The target was 4a-hydroxytetrahydrobiopterin dehydratase from leotiomyceta: MSSEPQFAEGFDPEQLRPQLNGLQDQGWRLDEDKIGIKKTFYFRSYFKAVSFLNVIASQSATKKHHATMTVRIGSVDVHWTTHHPRGLTDKDISMAQFCEQAAELMGAVQEGQGQKCGPAT

The starting antibody Fv, numbered sequentially along each chain, was: VH: QVQLQQSGPRLVRPSQTLSLTCAISGDGVSIKDGAQSWIRQSPSRGLEWLGRTFYLGIWRNDYAVSVKSRITVNPDTSRNQFTLQLNSVTPEDTALYYCARLDLFTGILGLAYWGQGTLVTVSS VL: QSALTQPASVSGSPGQSITISCTGTSSIMDRYAGVTWYQQHPDKAPKVLLYYNSYRPSGVSSRFSGSKSGNTASLTISGLQAEDQADYHCSSTTDDNEVVFGGGTKLTVL

All structures and outcomes here were computed, and none was confirmed by experiment.

## Candidate 1: VH 60, VH 104 and VL 52

The first candidate combined VH Arg60 to Gly, VH Leu104 to Asp and VL Tyr52 to Gln. In the starting design, the arginine lay against target Met106, the leucine against target Phe98, and the tyrosine against target Gln26, whose backbone it hydrogen-bonded.

Computed binding stayed about level, and the start remained the running best. VH Gly60 had no stable partner, VH Asp104 met target Gln101, and VL Gln52 only grazed target Gln26. VH Phe105 also lost contacts. New hydrogen bonds from the binder's backbone to target Gln26 and Gln110 may have offset these losses.

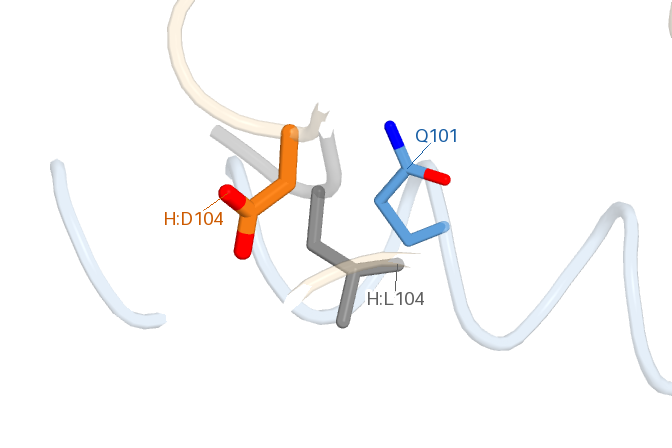
VH Leu104 to Asp is shown near target Gln101, with the old binder overlaid on the new pose, the old side chain gray, the new one orange and the target blue. Here and below, any dashes link polar atoms that lie close in one sampled model; the text counts only contacts that most of the models share.

## Candidate 2: VH 107

The single substitution VH Gly107 to Pro fell in CDR-H3, where the glycine backbone had hydrogen-bonded to target Gln101.

Computed binding went up sharply, making this the running best. The proline only brushed target Gln26, Gln97 and Gln101, and the backbone bonds to Gln101 from VH positions 105 and 107 disappeared, so the contacts did not explain the gain. Glycine is very flexible, whereas proline's ring restricts the backbone. The substitution may therefore have held the loop in a shape suited to the target.

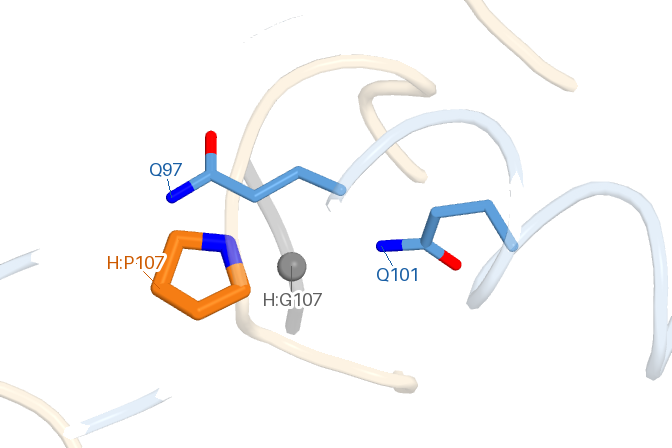
VH Gly107 to Pro is shown with target Gln97 and Gln101.

## Candidate 3: VL 95 and VL 97

In CDR-L3, VL Asp95 to Thr came with VL Asn97 to Thr. The aspartate had formed a salt bridge with target Arg44, and the asparagine a hydrogen bond with the backbone of target Leu105.

Computed binding went down, and the pair was dropped. VL Thr95 made no lasting contact, while VL Thr97 skimmed target Glu104, Leu105 and Gly107. A neutral threonine cannot replace a charge pair, so the lost salt bridge was a plausible cause, although the substitutions were not tested apart.

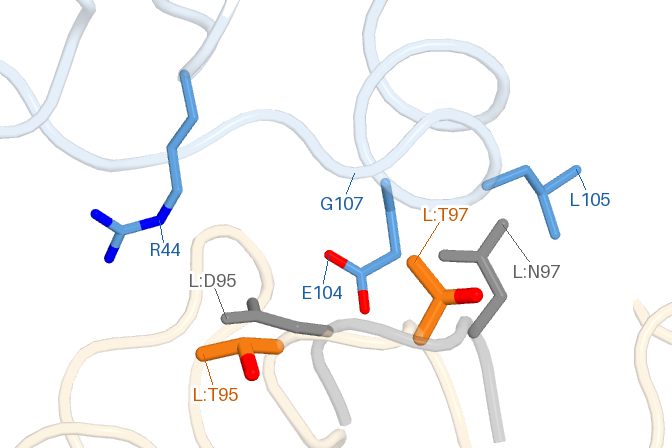
VL Asp95 to Thr and VL Asn97 to Thr are shown with target Arg44, Glu104, Leu105 and Gly107.

## Candidate 4: VH 54 and VL 31

This candidate carried VH Phe54 to Glu and VL Arg31 to Tyr. The phenylalanine, in CDR-H2, had rested on target Leu105. The arginine, in CDR-L1, had made a salt bridge and a hydrogen bond with target Glu104 and also contacted Gly107 and Gln110.

Computed binding went down steeply, and neither substitution was kept. The complex could not be modelled with confidence, so no new contacts could be assigned. Placing a charge beside a hydrophobic leucine could have been costly, as could removing the positive partner of a glutamate.

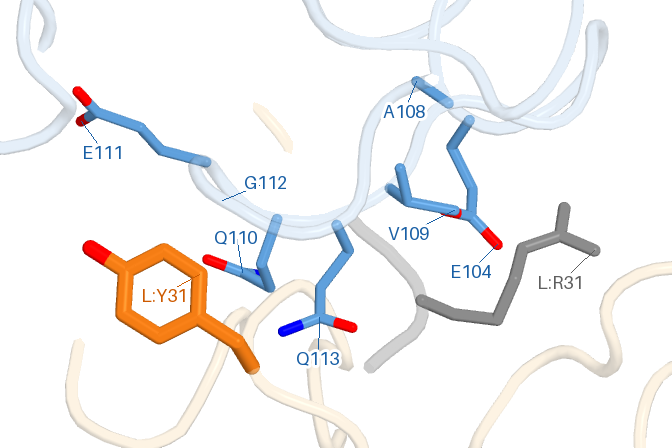
VL Arg31 to Tyr is shown with the variant overlaid on the earlier design's pose, near target Glu104, Ala108, Val109, Gln110 and Gln113.

## Candidate 5: VH 109

VH Leu109 to Phe enlarged a CDR-H3 side chain that sat against target Glu100 and Gln101.

There was little change in computed binding, so candidate 2 remained the running best. The phenylalanine touched the same residues, and elsewhere some contacts formed while others broke. The site appeared to accept an aromatic ring without rewarding the extra bulk.

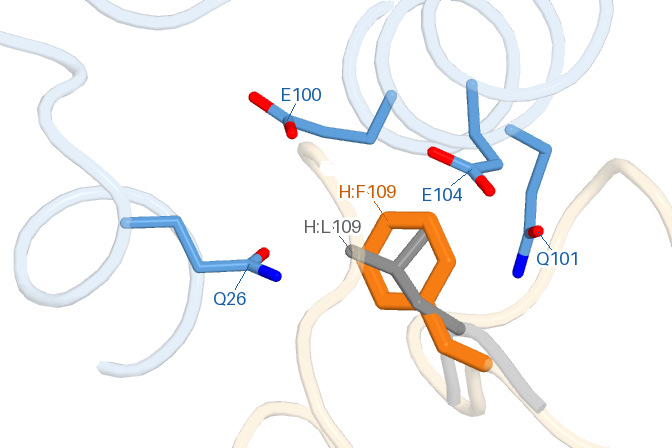
VH Leu109 to Phe is shown with target Gln26, Glu100, Gln101 and Glu104.

## Candidate 6: VH 106 and VL 32

VH Thr106 to Ser was paired with VL Tyr32 to Pro. The threonine had bonded through its backbone to target Gln101. The tyrosine had hydrogen-bonded to target Lys39 and Glu100, leaned on Phe41, Ala108 and Val109, and made further bonds through its backbone.

Computed binding went up, and both substitutions entered the running best. VH Ser106 kept the backbone bond. VL Pro32 lay against target Ala108, Val109 and Gln110 without the tyrosine's hydrogen bonds. Elsewhere, VH Pro107 settled against target Gln97, and VL Tyr55 gained a hydrogen bond to target Asp25. A stiffer CDR-L1 or a small shift in seating may have helped, but neither substitution could be credited alone.

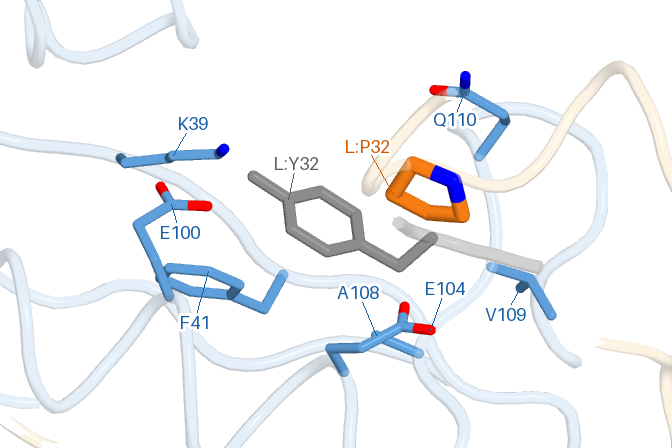
VL Tyr32 to Pro is shown with target Lys39, Phe41, Glu100, Glu104, Ala108, Val109 and Gln110.

## Candidate 7: VH 52

VH Arg52 to Gln removed a positive charge from CDR-H2, where the arginine had lain against target Leu105.

Computed binding held steady, and the arginine was retained. The glutamine scarcely reached Leu105, while VL Asn97 gained a hydrogen bond to that target residue's backbone. Either the arginine's contact mattered little or the new bond compensated for it.

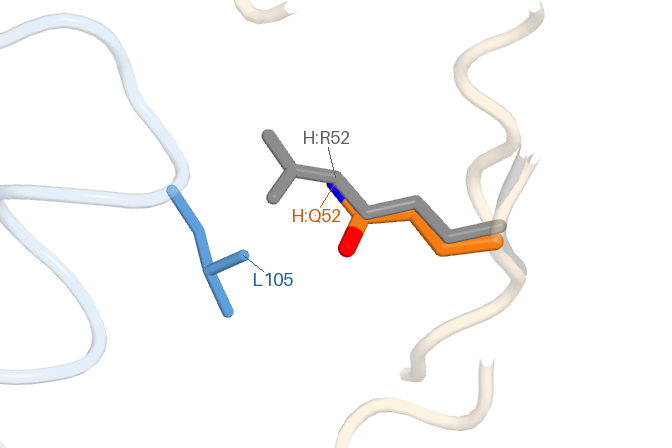
VH Arg52 to Gln is shown beside target Leu105.

## Candidate 8: VH 107, VL 31 and VL 32

Here VH Pro107 to Leu joined VL Arg31 to Ser and VL Pro32 to Leu. The VH proline had touched target Gln97, and the VL proline target Ala108, Val109 and Gln110. The arginine had bonded to the backbone of target Ala108 while sitting near the like charge of target Arg44.

With these changes computed binding went down, leaving candidate 6 as the running best. VH Leu107 reached target Gly22, Leu23, Gln97 and Glu100, VL Leu32 met target Ala103 and Ala108, and VL Ser31 only grazed target Gln110. The added packing may have been outweighed by looser loops or by the loss of the arginine's hydrogen bond.

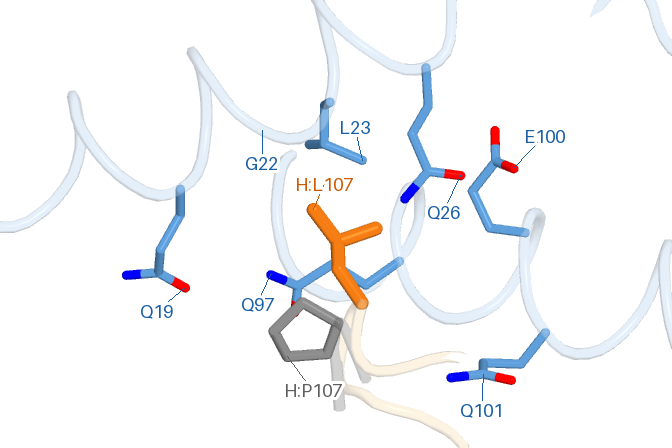
VH Pro107 to Leu is shown among target residues including Gly22, Leu23, Gln97 and Glu100.

## Candidate 9: VH 35 and VL 31

VH Ala35 to Arg, in CDR-H1, accompanied VL Arg31 to Gly. The alanine had sat against target Leu105, and VL Arg31 had bonded to the backbone of target Ala108.

Computed binding went down by a wide margin, and the candidate was discarded. VH Arg35 still touched target Leu105 and added a hydrogen bond to Gln101 and a salt bridge to Glu104. However, VH Arg52 lost target Leu105, VH Leu102 and Ile108 lost target Gln101, and VL Gly31 held no stable contact. The bulky arginine may have displaced its neighbours, and the glycine may have loosened CDR-L1.

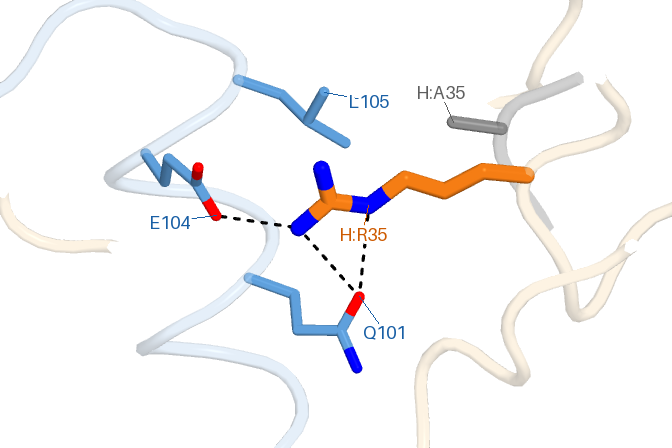
VH Ala35 to Arg is shown with target Gln101, Glu104 and Leu105.

## Candidate 10: VL 95

VL Asp95 to Glu lengthened the acidic side chain that paired with target Arg44.

Computed binding was essentially unchanged, and the aspartate stayed. Glutamate preserved the salt bridge. Together with candidate 3, this suggested that charge mattered more here than exact length.

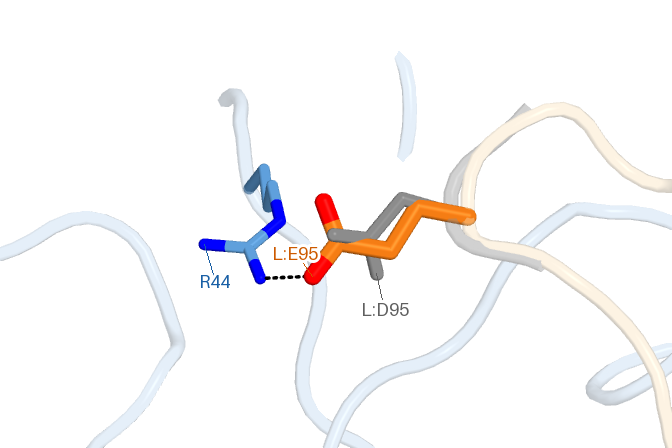
VL Asp95 to Glu is shown beside target Arg44.

## Candidate 11: VL 97

VL Asn97 to Tyr replaced a residue that, in the running best, only skimmed target Glu104 through Gly107.

The substitution left computed binding about the same and was not carried forward. The tyrosine hydrogen-bonded to target Lys48 and lay against Met106 and Gly107. These contacts brought no evident benefit, perhaps because they only repaid the cost of displacing water and fixing a large side chain in place.

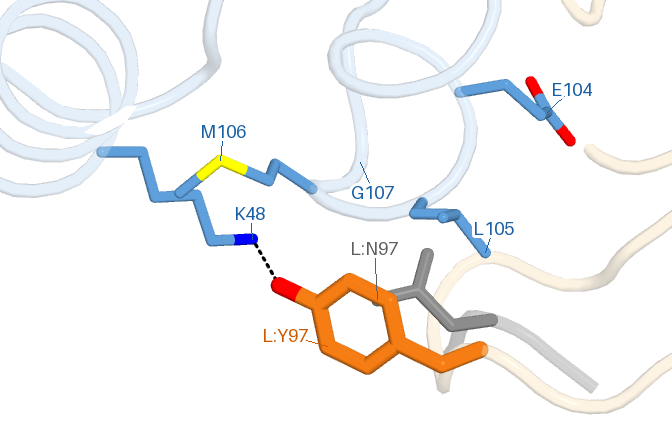
VL Asn97 to Tyr is shown with target Lys48, Glu104, Leu105, Met106 and Gly107.

## Candidate 12: VH 28

VH Gly28 to Ser altered a CDR-H1 position that had no consistent contact with the target.

Computed binding hardly moved, and the running best stood. The serine found no partner either, which probably explained why this small change had so little effect.

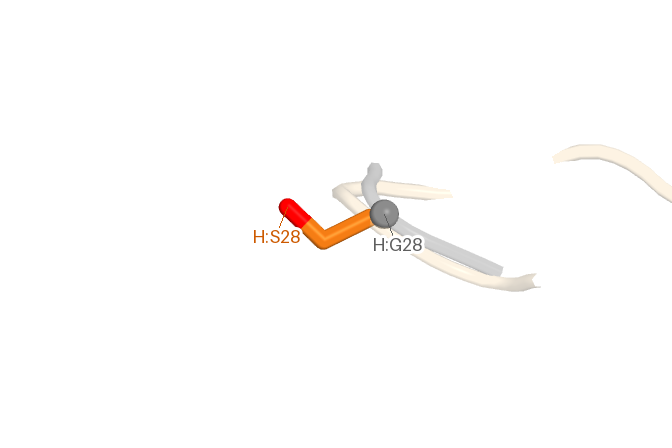
VH Gly28 to Ser is shown with no target residue near enough to draw.

## Candidate 13: VH 109 and VL 33

VH Leu109 to Ile was combined with VL Ala33 to Gly. The leucine had rested on target Gln101, and the alanine on target Glu104.

No clear shift in computed binding followed, and neither substitution was adopted. VH Ile109 made only glancing contact with target Gln26, Gln101 and Glu104, while the backbone of VL Gly33 hydrogen-bonded to Glu104. That bond may have balanced the reduced packing.

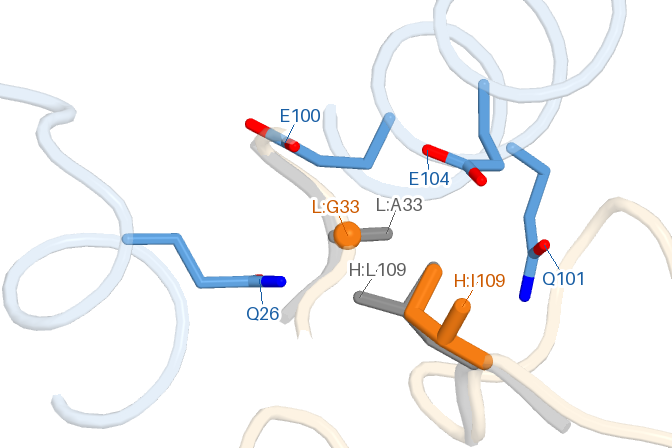
VH Leu109 to Ile and VL Ala33 to Gly are shown with target Gln26, Glu100, Gln101 and Glu104.

## Candidate 14: VH 105, VL 32 and VL 55

The substitutions were VH Phe105 to Tyr, VL Pro32 to Leu and VL Tyr55 to Leu. The phenylalanine had touched target Gln59, Lys63 and Phe98, and the proline target Ala108, Val109 and Gln110. The tyrosine, in CDR-L2, had hydrogen-bonded to target Asp25.

Computed binding went up, giving a new running best. VH Tyr105 hydrogen-bonded to target Gln59 and lay against Ser94 and Phe98. VL Leu32 nestled against target Phe41, Ala108 and Val109, pairing its backbone with that of Ala108. VL Leu55 contacted target Asp25 and Gln26, and new bonds ran from the binder's backbone to target Gln26, Arg44 and Gln110.

Tyrosine keeps the aromatic ring while adding a hydroxyl, and leucine supplies both hydrophobic surface and the backbone NH that proline lacks. Either feature could have helped, but VL Leu32 had also appeared in candidate 8, so its value may have depended on the accompanying residues.

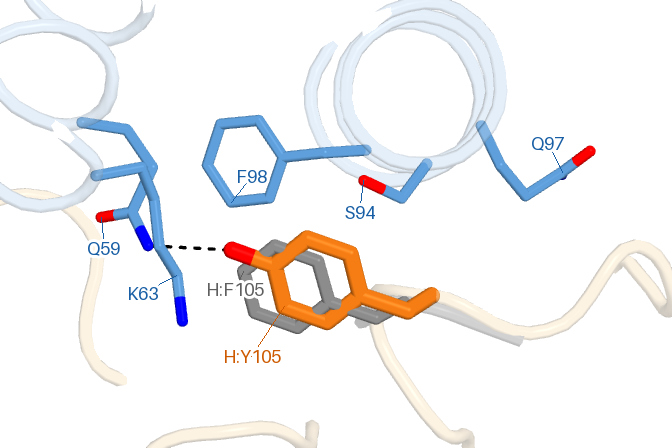
VH Phe105 to Tyr is shown with target Gln59, Lys63, Ser94, Gln97 and Phe98.

## Candidate 15: VL 31 and VL 32

VL Arg31 to Thr came with VL Leu32 to Ile. In the running best, the arginine formed a salt bridge and a hydrogen bond with target Glu104 and contacted Gly107 and Gln110. The leucine lay against target Phe41, Ala108 and Val109.

Computed binding went down sharply, and both were rejected. VL Thr31 kept only the backbone bond to target Gln110. VL Ile32 touched target Ala103, Glu104 and Ala108 through Gln110, but lost Phe41 and the backbone pairing with Ala108. The backbone bonds gained elsewhere in candidate 14 also vanished. Loss of the arginine was a likely contributor, though side chains branched close to the backbone may also have distorted the loop.

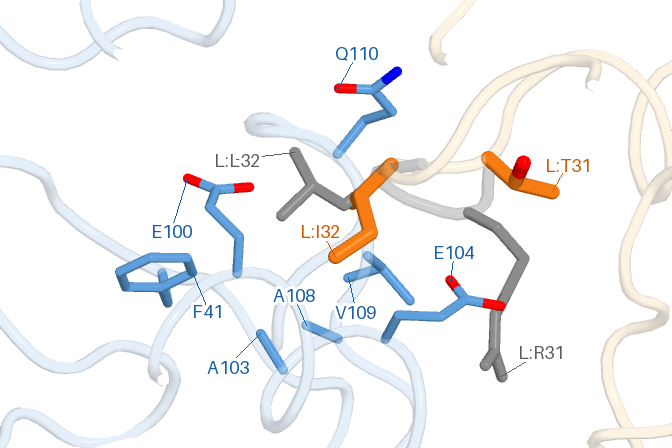
VL Arg31 to Thr and VL Leu32 to Ile are shown with target Phe41, Glu100, Ala103, Glu104, Ala108, Val109 and Gln110.

## What the predictions favored

Candidate 14 was the best overall, with computed binding far above the start and a confidently predicted interface. It carried VH Phe105 to Tyr, Thr106 to Ser and Gly107 to Pro, together with VL Tyr32 to Leu and Tyr55 to Leu.

Its sequence was: VH: QVQLQQSGPRLVRPSQTLSLTCAISGDGVSIKDGAQSWIRQSPSRGLEWLGRTFYLGIWRNDYAVSVKSRITVNPDTSRNQFTLQLNSVTPEDTALYYCARLDLYSPILGLAYWGQGTLVTVSS VL: QSALTQPASVSGSPGQSITISCTGTSSIMDRLAGVTWYQQHPDKAPKVLLYYNSLRPSGVSSRFSGSKSGNTASLTISGLQAEDQADYHCSSTTDDNEVVFGGGTKLTVL

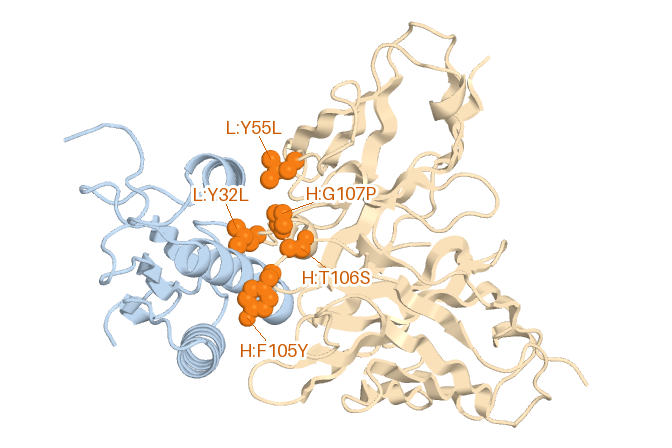
The whole final complex is shown with the target pale blue, the binder pale orange and the side chains that differ from the start as orange spheres.

In VH, the predictions favored proline at 107, the only substitution that raised computed binding when tested alone. The surrounding loop offered backbone hydrogen bonds to target Gln101 and an aromatic ring at VH 105 to target Phe98, with tyrosine also bonding to target Gln59. The nonpolar VH Ala35, Phe54 and Leu56 covered target Leu105.

In VL, they favored arginine at 31 facing target Glu104 and an acidic residue at 95 facing target Arg44. Proline and leucine at VL 32 each featured in an improvement, both times beside VL Arg31. Every candidate that replaced this arginine lowered computed binding, although each also carried other substitutions.

The predictions thus argued against removing VL Arg31 and, more tentatively, against neutralizing VL 95 or placing charged side chains at VH 35 and 54. VH 28, 52 and 109 tolerated the substitutions tried without gaining from them. Extra contacts alone, as with tyrosine at VL 97, were not enough to raise computed binding.